# Fitting an antibody to a charged and greasy DUF6538 surface

This site on a DUF6538 domain-containing protein from Vibrionaceae posed a mixed chemical problem. Its strands were rich in lysine and arginine, while the neighboring helices offered leucine, isoleucine and phenylalanine. An antibody Fv had to accommodate both charge and grease. The structures and binding effects described here were computed, not measured.

Target sequence: MKYLSLTAKGIWHFRFQVPSRFQHLFKNRKEIKRSLRTSDLNNAKVGALSLELEIRKIMSEGLPTFEALLRN

Starting Fv: VH: QVQLVQSGAEVKKPGASVKLSCKASGFTFDDYYFSWVRQAPGQGLEWMGEIDPDVDDTNYAQKFQGRVTITADTSTSTAYMELSSLRSEDTAVYYCAREYNPPGTLLFILSLGGFDSWGQGTLVTVSS VL: DIQMTQSPSSLSASVGDKVTITCHASQGIYGALAWYQQKPGKAPKPLIYAASNLQSGVPSRFSGGGSGADYTLTISSLQPEDFATYYCQQLSNLPYTFGQGTKVEIK

Predicted starting complex, target first:
């Protein structure tokens, strides 16, 4: 399943490998990781899609304003 | 209120290790990143590394890679920093700090919010 | 690593003076800059985040500005409680480096 990883405790995590040409937008991090705080695969899929969309918007449009980040 | 309370001062000999603690209260511990920052006497601030307790992920400054280990215990809302192979140059005040990345935002991706809460500092003295 | 250089390293000023401290990054940092105030024996106190946003409880005489690689902290009218050392920090790239500090002393 794309960008999803199941932990030993049964909680879904989001993992996104940042393409090297965009890593400078993400603190030179190679990977973005976040717990989705759910064991339900369907809820995990929705959470992962939301995070992927925001990351791809940053790669496409550049860094958002600080205020735009707070609106999420 | 948001509070970070650090363990007490330590006196160590060269070659020893030290493990410091930083207990958080007043917020959900695993929603935020935590950093360790040190300050030698009369010197500036030096970032050592960070942990994201949400996914147990760490990043270290290259200078400390191999000597520093940062951990977190979400059950006790406590971050730890262990520094090994101590030298006299490691004599400093060590601070923990919370990175501002509140829940319900994407700040955790970009961390533009700075370090908004600091512990009181822990003096580590390394001498023969 | 991004090097952060503050200017001046120290200054002497009187109560009521306007004080400007600059912070130069070795590359653009996209406004990911914070300012801290530190008094002897105390932890740093956050002042400004994201270059220009005032932390809660910080007096309005403090302001931040700048973009790209060059940033400023301004104290519009220096007060007795403002004599301290000030640090900038970049949060654009790991490791999150600090400037060397600017000591503001009473004249």
């Amino acid at each position: 399943m794309k960008y999803l990883s199941l932990t030993a405790k049964g909680i879904w995590h989001f993992r996104f490998q940042v393409p090297s040409r965009f890593q400078h937008l993400f603190k030179n991090r190679k990977e973005i990781k976040r717990s989705l705080r759910t064991s339900d695969l369907n809820n995990a899929k929705v959470g992962a899609l939301s995070l992927e969309l925001e990351i791809r918007k940053i790669m496409s449009e550049g860094l958002p304003t600080f205020e735009a980040l707070l609106r999420n | 209120q948001v509070q970070l309370v650090q363990s007490g001062a330590e006196v160590k000999k060269p070659g020893a290790s030290v493990k410091l603690s930083c207990k958080a209260s007043g917020f959900t511990f695993d929603d935020y990143y935590f950093s360790w920052v040190r300050q030698a006497p009369g010197q500036g601030l030096e970032w050592m590394g960070e942990i994201d307790p949400d996914v147990d992920d760490t990043n270290y400054a290259q200078k400390f890679q191999g000597r520093v280990t940062i951990t977190a215990d979400t059950s006790t809302s406590t971050a730890y920093m262990e520094l090994s192979s101590l030298r006299s140059e490691d004599t400093a005040v060590y601070y923990c700090a919370r990175e501002y990345n509140p829940p319900g935002t994407l700040l955790f991706i970009l961390s533009l919010g700075g370090f908004d809460s600091w512990g009181q500092g822990t003096l580590v003295t390394v001498s023969s | 690593d991004i090097q952060m250089t503050q200017s001046p390293s120290s200054l002497s000023a009187s109560v009521g003076d306007k004080v400007t401290i600059t912070c130069h990054a070795s590359q653009g940092i996209y406004g990911a800059l914070a300012w801290y105030q530190q008094k002897p024996g105390k932890a740093p106190k956050p002042l400004i985040y994201a270059a220009s946003n005032l932390q809660s409880g910080v007096p309005s005489r403090f302001s931040g500005g700048g973009s790209g690689a060059d940033y400023t902290l301004t104290i519009s009218s220096l007060q007795p409680e403002d004599f301290a050392t000030y640090y900038c920090q970049q949060l654009s790239n790991l490791p999150y480096t600090f400037g060397q500090g600017t000591k503001v002393e009473i004249k």

Numbering runs sequentially along each chain. Antibody residues are marked heavy-chain or light-chain, and all others are the target's. Each candidate was built on the reference, the best design so far, and compared with it.

## Heavy-chain D54Y and L107M

Heavy-chain D54, in CDR-H2, formed salt bridges with R34 and R37 and hydrogen-bonded to the S35 backbone. Heavy-chain L107, in CDR-H3, rested against F66 and L69. The predicted verdict on replacing both was unfavorable. The candidate could not be placed reliably, so the cause was uncertain, though tyrosine cannot supply aspartate's charge.

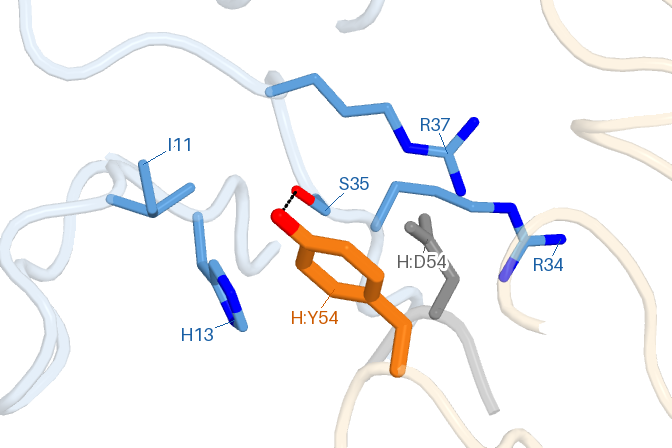
Heavy-chain D54Y near R34, S35 and R37, with the old side chain gray, the new one orange and target residues blue. Only one of the repeated predictions is pictured each time, with dashes for its possible hydrogen bonds; the text counts only contacts that most of the models share.

## Heavy-chain Y100H and T105H

Heavy-chain Y100 had no lasting target contact, while heavy-chain T105 leaned on L70. With histidines at both, the Fv was expected to grip about as tightly as the reference. Only heavy-chain H105 reached the target, grazing E54. Heavy-chain L106 gained contact with I58, perhaps offsetting the loss of L70.

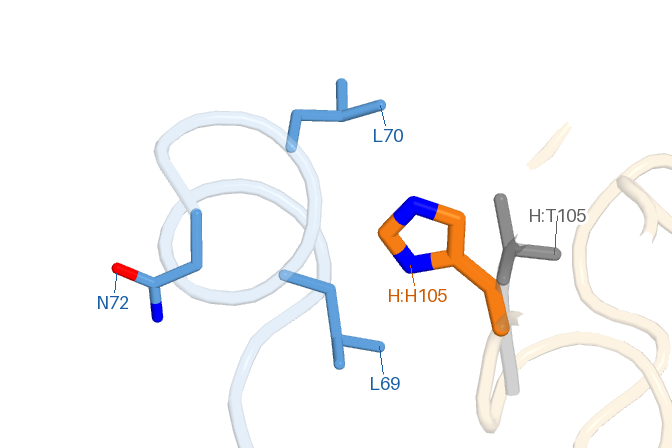
Heavy-chain T105H with L69, L70 and N72.

## Heavy-chain G104V and light-chain A50G

Heavy-chain G104 skimmed N72, and light-chain A50 sat against F66. In the prediction, these changes neither helped nor hurt binding. The valine brushed L36 and L51, the new glycine only grazed F66, and heavy-chain D54 lost its bond to S35. These contacts may have mattered little, or their effects cancelled.

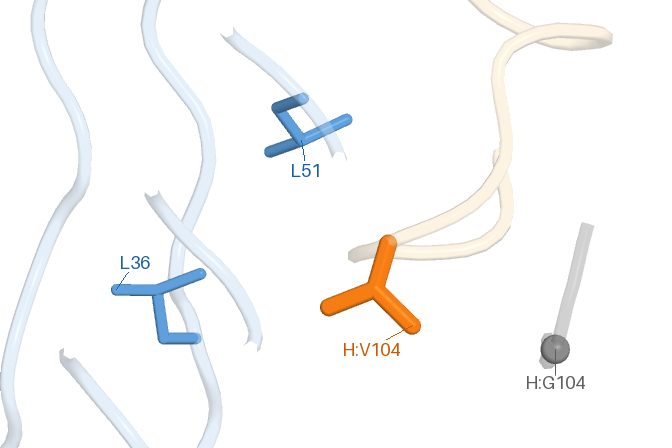
Heavy-chain G104V with L36 and L51, the old binder overlaid on the new pose.

## Heavy-chain D54W and L110M

Heavy-chain D54 paired with R34 and R37, while heavy-chain L110 touched L63, P64 and L69 and bonded to K27 through its backbone. These changes tended to worsen predicted binding. No dependable pose emerged. An uncharged aromatic had again replaced the aspartate, a plausible culprit, though the methionine could have contributed.

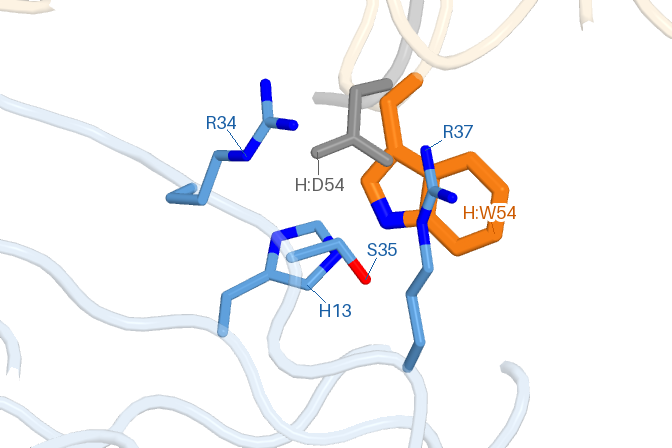
Heavy-chain D54W with R34, S35 and R37, the variant overlaid on the earlier pose.

## Heavy-chain F34I and I109L

Heavy-chain F34 made no steady contact, whereas heavy-chain I109 nestled against F26 and I32. The changes left predicted binding about level with the reference. The leucine kept I32 but lost F26, the new isoleucine stayed off the target, and light-chain Y96 lost its hydrogen bond to R29. Conserving hydrophobic character probably made the swaps tolerable.

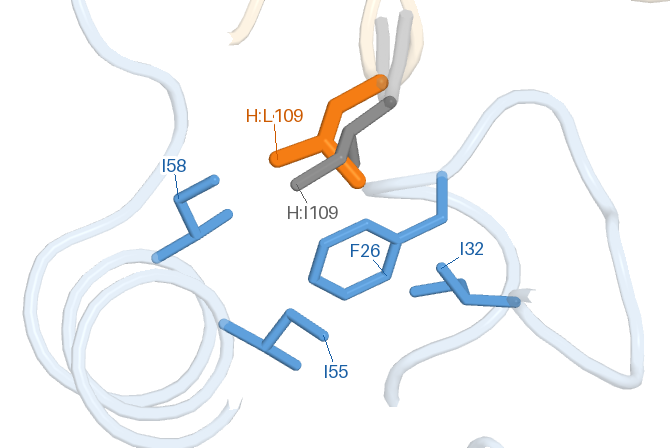
Heavy-chain I109L among F26, I32, I55 and I58.

## Heavy-chain F108E and I109T

Heavy-chain F108 lay against R34 and L51, and heavy-chain I109 against F26 and I32. The more polar candidate was predicted to be about as good a binder as the reference. The glutamate found no steady partner, and the threonine hydrogen-bonded to R34. In a shifted pose, salt bridges from heavy-chain D52 to K33 and heavy-chain E99 to K27 may have compensated for lost packing and R37 contacts.

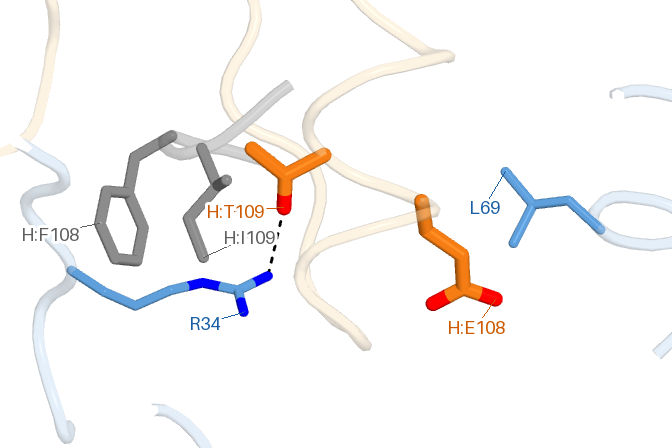
Heavy-chain F108E and I109T with R34 and L69, the old binder overlaid on the new pose.

## Heavy-chain N59S and I109L

Heavy-chain N59 grazed R29, and heavy-chain I109 touched F26 and I32. The computed verdict was favorable, and this candidate became the reference, carrying both changes forward.

The serine still grazed R29 and the leucine kept only I32, while heavy-chain Y33 and light-chain Y96 lost contacts with R29. None of this explained the gain. The same leucine had appeared in a neutral pair, hinting at a role for the serine, but neither change was tested alone.

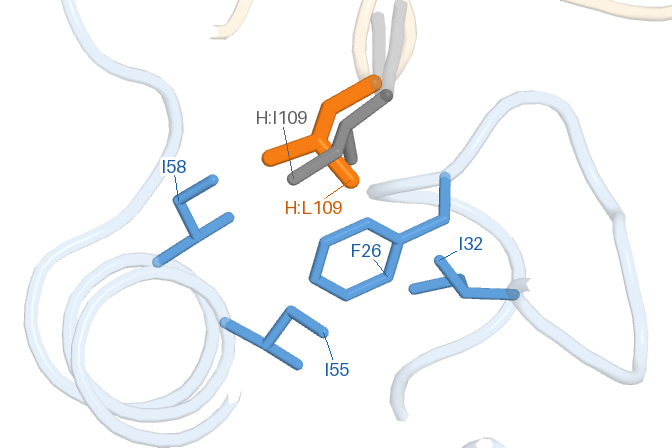
Heavy-chain I109L with F26, I32, I55 and I58.

## Heavy-chain L109K and L112M

Heavy-chain L109 touched I32, and heavy-chain L112 covered F66 and L69. Once both were changed, the modelled grip was looser than the reference's. The pose moved, the lysine lay against R34, and the methionine only brushed K27 and F66. Positive charge beside arginine and thinner hydrophobic packing were both plausible costs.

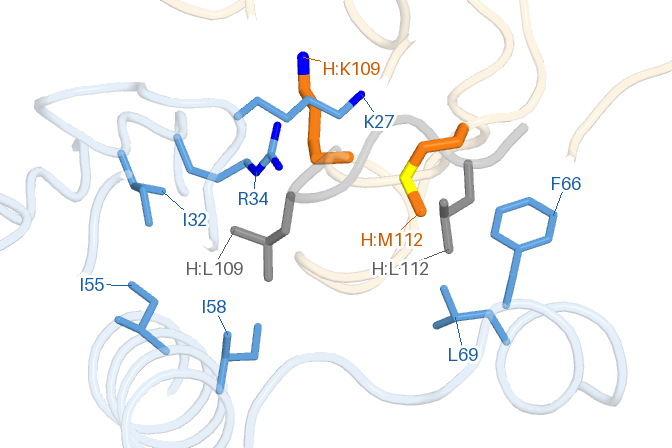
Heavy-chain L109K and L112M with I32, R34, F66 and L69.

## Heavy-chain D54N and light-chain S92F

Heavy-chain D54 bonded to the S35 backbone and paired with R37, while light-chain S92 skimmed K27. Together the changes hurt predicted binding. Asparagine kept the hydrogen bond but lost the salt bridge, and phenylalanine reached L63. The missing charge may have mattered, although heavy-chain T105 and L106 also lost contact with L70 and L69, respectively.

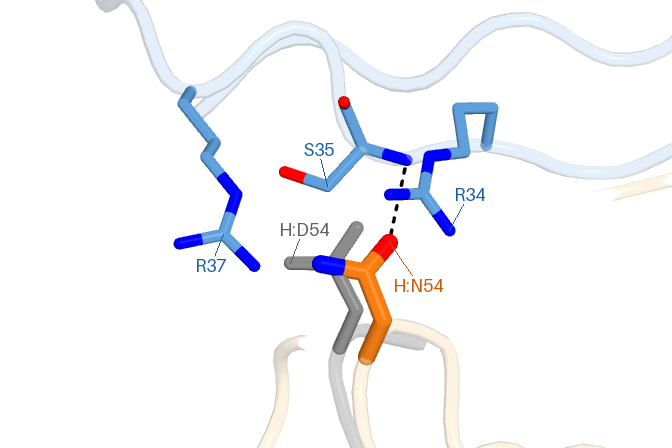
Heavy-chain D54N beside R34, S35 and R37.

## Heavy-chain E50W and light-chain S92Y

Heavy-chain E50 formed a salt bridge with R29, and light-chain S92 lightly touched K27. Aromatics at both positions tended to leave predicted binding alone. Tryptophan lay against K27 and R29, while tyrosine met L63 and hydrogen-bonded to the H24 backbone. These additions may have repaid the lost salt bridge.

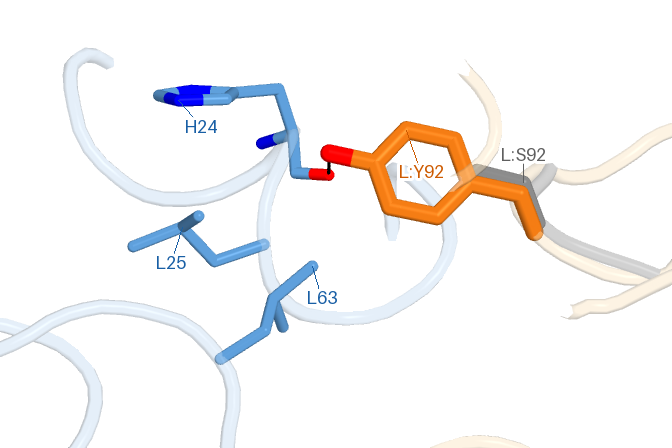
Light-chain S92Y with H24, L25 and L63.

## Heavy-chain S59G and light-chain Y30S

Heavy-chain S59 grazed R29, and light-chain Y30 rested on L63. Against the reference, the changes were predicted to make a poorer binder. Glycine had no steady contact, and the new serine scarcely reached L63. Losing the ring's cover over that leucine was one likely cost.

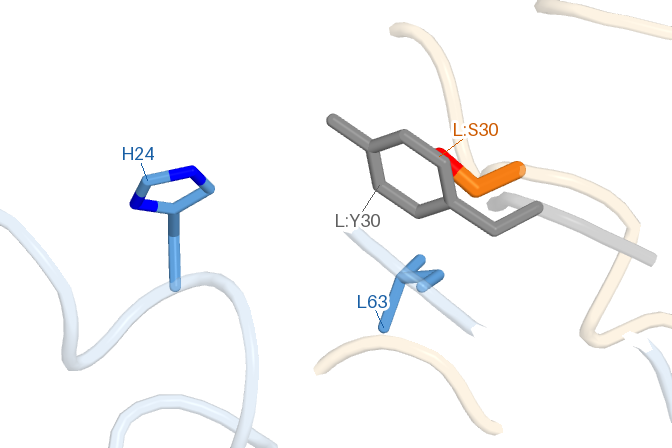
Light-chain Y30S with H24 and L63.

## Heavy-chain D30Y and light-chain N93Q

Heavy-chain D30 bonded to R37 through its backbone, and light-chain N93 touched N28. This candidate was predicted to be weaker than the reference. Both contacts survived, with tyrosine adding packing against R37 and glutamine a hydrogen bond to N28. However, CDR-H3 lost contacts with F66, L69 and L70, possibly outweighing those gains.

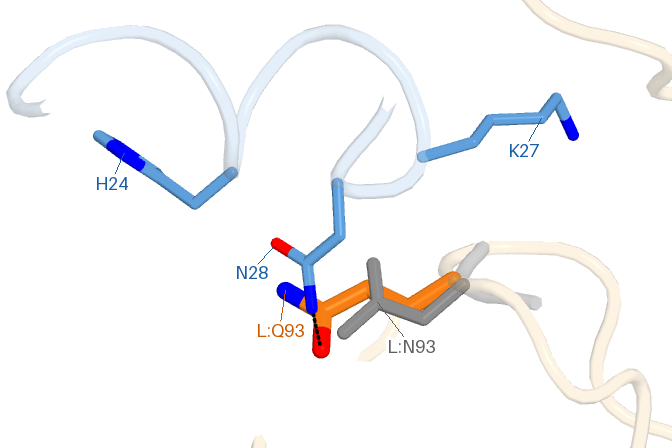
Light-chain N93Q with H24, K27 and N28.

## Heavy-chain L112E and light-chain N53S

Heavy-chain L112 lay against F66 and L69, and light-chain N53 brushed F66. The predicted verdict was strongly unfavorable. Neither replacement held a steady contact, the pose shifted, and heavy-chain D54 lost its salt bridge to R37. A carboxylate was probably a poor match for the greasy patch that leucine had covered.

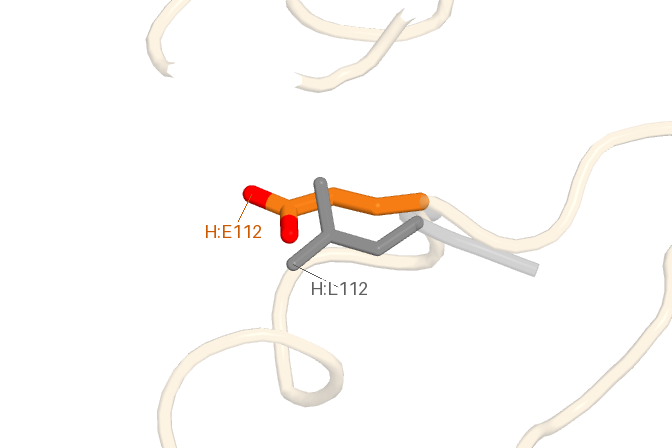
Heavy-chain L112E, the old binder overlaid on the new pose, with no target residue close enough to draw.

## Heavy-chain V55L and light-chain S92F

Heavy-chain V55 fitted against H13, K33, R34 and S35, while light-chain S92 skimmed K27. With both enlarged, the Fv was expected to grip more loosely than the reference. Phenylalanine met L63 and made a backbone bond to K27, but leucine kept only H13 and K33. The pose shifted and heavy-chain D54 lost S35 and R37, suggesting that leucine crowded the strands.

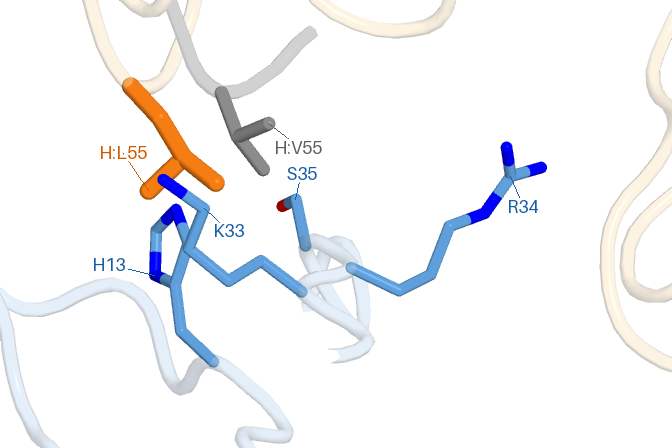
Heavy-chain V55L with H13, K33, R34 and S35.

## Heavy-chain V55L and light-chain Y96W

Heavy-chain V55 sat against the strands, and light-chain Y96 both lay against K27 and hydrogen-bonded to it. These changes hurt predicted binding badly. With no trustworthy pose, the reason was unclear, though both added bulk and tryptophan lacks tyrosine's hydroxyl.

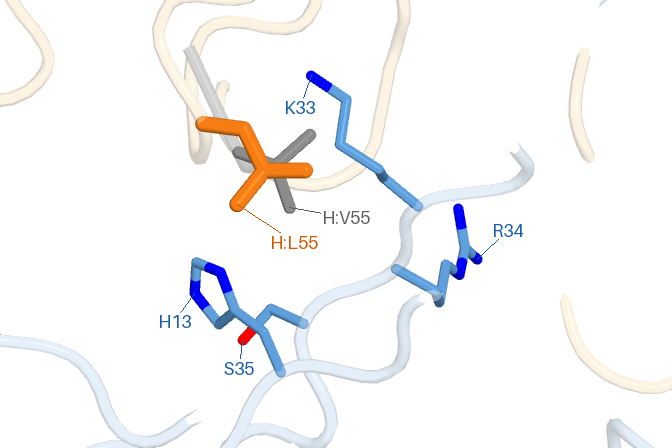
Heavy-chain V55L with H13, K33, R34 and S35, the variant overlaid on the earlier pose.

## Heavy-chain D54E and G104N

Heavy-chain D54 engaged S35 and R37, while heavy-chain G104 had no steady partner. This pair greatly improved predicted binding and became the reference, with both changes retained.

In a shifted pose, the glutamate formed salt bridges with R15 and K33, despite the like charge of nearby E31. The asparagine lay against N72 and hydrogen-bonded to its backbone. Heavy-chain D30 and D31 left R37 for K33 and H13, respectively. A longer acid and a new polar anchor may have suited this arrangement, but their contributions could not be separated.

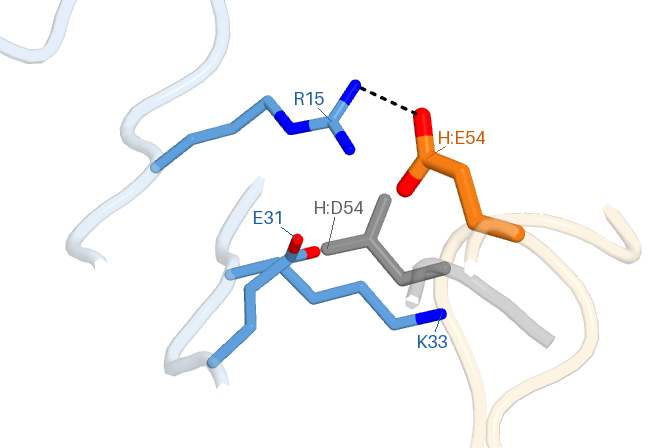
Heavy-chain D54E with R15, E31 and K33, the old binder overlaid on the new pose.

## Light-chain Y30L and G31N

Light-chain Y30 now brushed F66 and L69, and light-chain G31 grazed F66. The changes were predicted to leave a poorer binder than the reference. Leucine skimmed P64 and L69, and asparagine settled against F66. Heavy-chain L107 and L110 both lost L69, which may have been the cost.

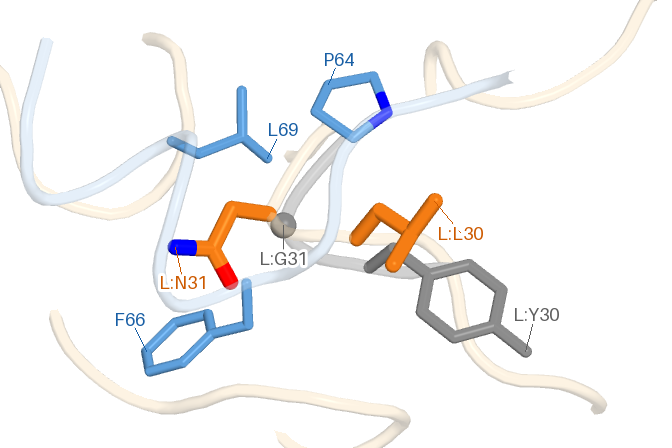
Light-chain Y30L and G31N with P64, F66 and L69.

## What the target wants

The best design overall carried heavy-chain D54E, N59S, G104N and I109L. It had a confidently modelled interface and was predicted to bind far better than the start.

Final Fv: VH: QVQLVQSGAEVKKPGASVKLSCKASGFTFDDYYFSWVRQAPGQGLEWMGEIDPEVDDTSYAQKFQGRVTITADTSTSTAYMELSSLRSEDTAVYYCAREYNPPNTLLFLLSLGGFDSWGQGTLVTVSS VL: DIQMTQSPSSLSASVGDKVTITCHASQGIYGALAWYQQKPGKAPKPLIYAASNLQSGVPSRFSGGGSGADYTLTISSLQPEDFATYYCQQLSNLPYTFGQGTKVEIK

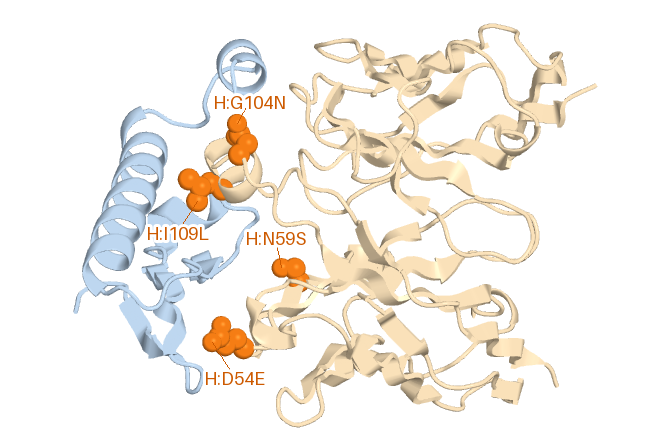
The final complex, with the target pale blue, the binder pale orange and side chains that differ from the start as orange spheres.

The predictions favored acids facing the basic residues: heavy-chain E54 at R15 and K33, heavy-chain D52 at K33, and heavy-chain E50 and E99 at R29. Every candidate that removed the charge at heavy-chain position 54 fared worse, whereas heavy-chain position 50 tolerated tryptophan in one pairing.

They also favored a largely hydrophobic CDR-H3 with a polar anchor. Heavy-chain L106, L107 and L110 covered L69, heavy-chain F108 met I32 and R34, heavy-chain L109 touched I32, I55 and I58, and heavy-chain N104 held N72. Backbone bonds to K27 and R34 added support. Still, one polar pair at heavy-chain positions 108 and 109 was tolerated.

Since changes always came in pairs, the cautions are tentative. The predictions favored keeping heavy-chain V55 compact, retaining heavy-chain L112 and light-chain Y30 and Y96, and avoiding lysine at heavy-chain position 109 or phenylalanine at light-chain position 92. Above all, they disfavored new contacts that came at the expense of the salt bridges or the packing around F66 and L69.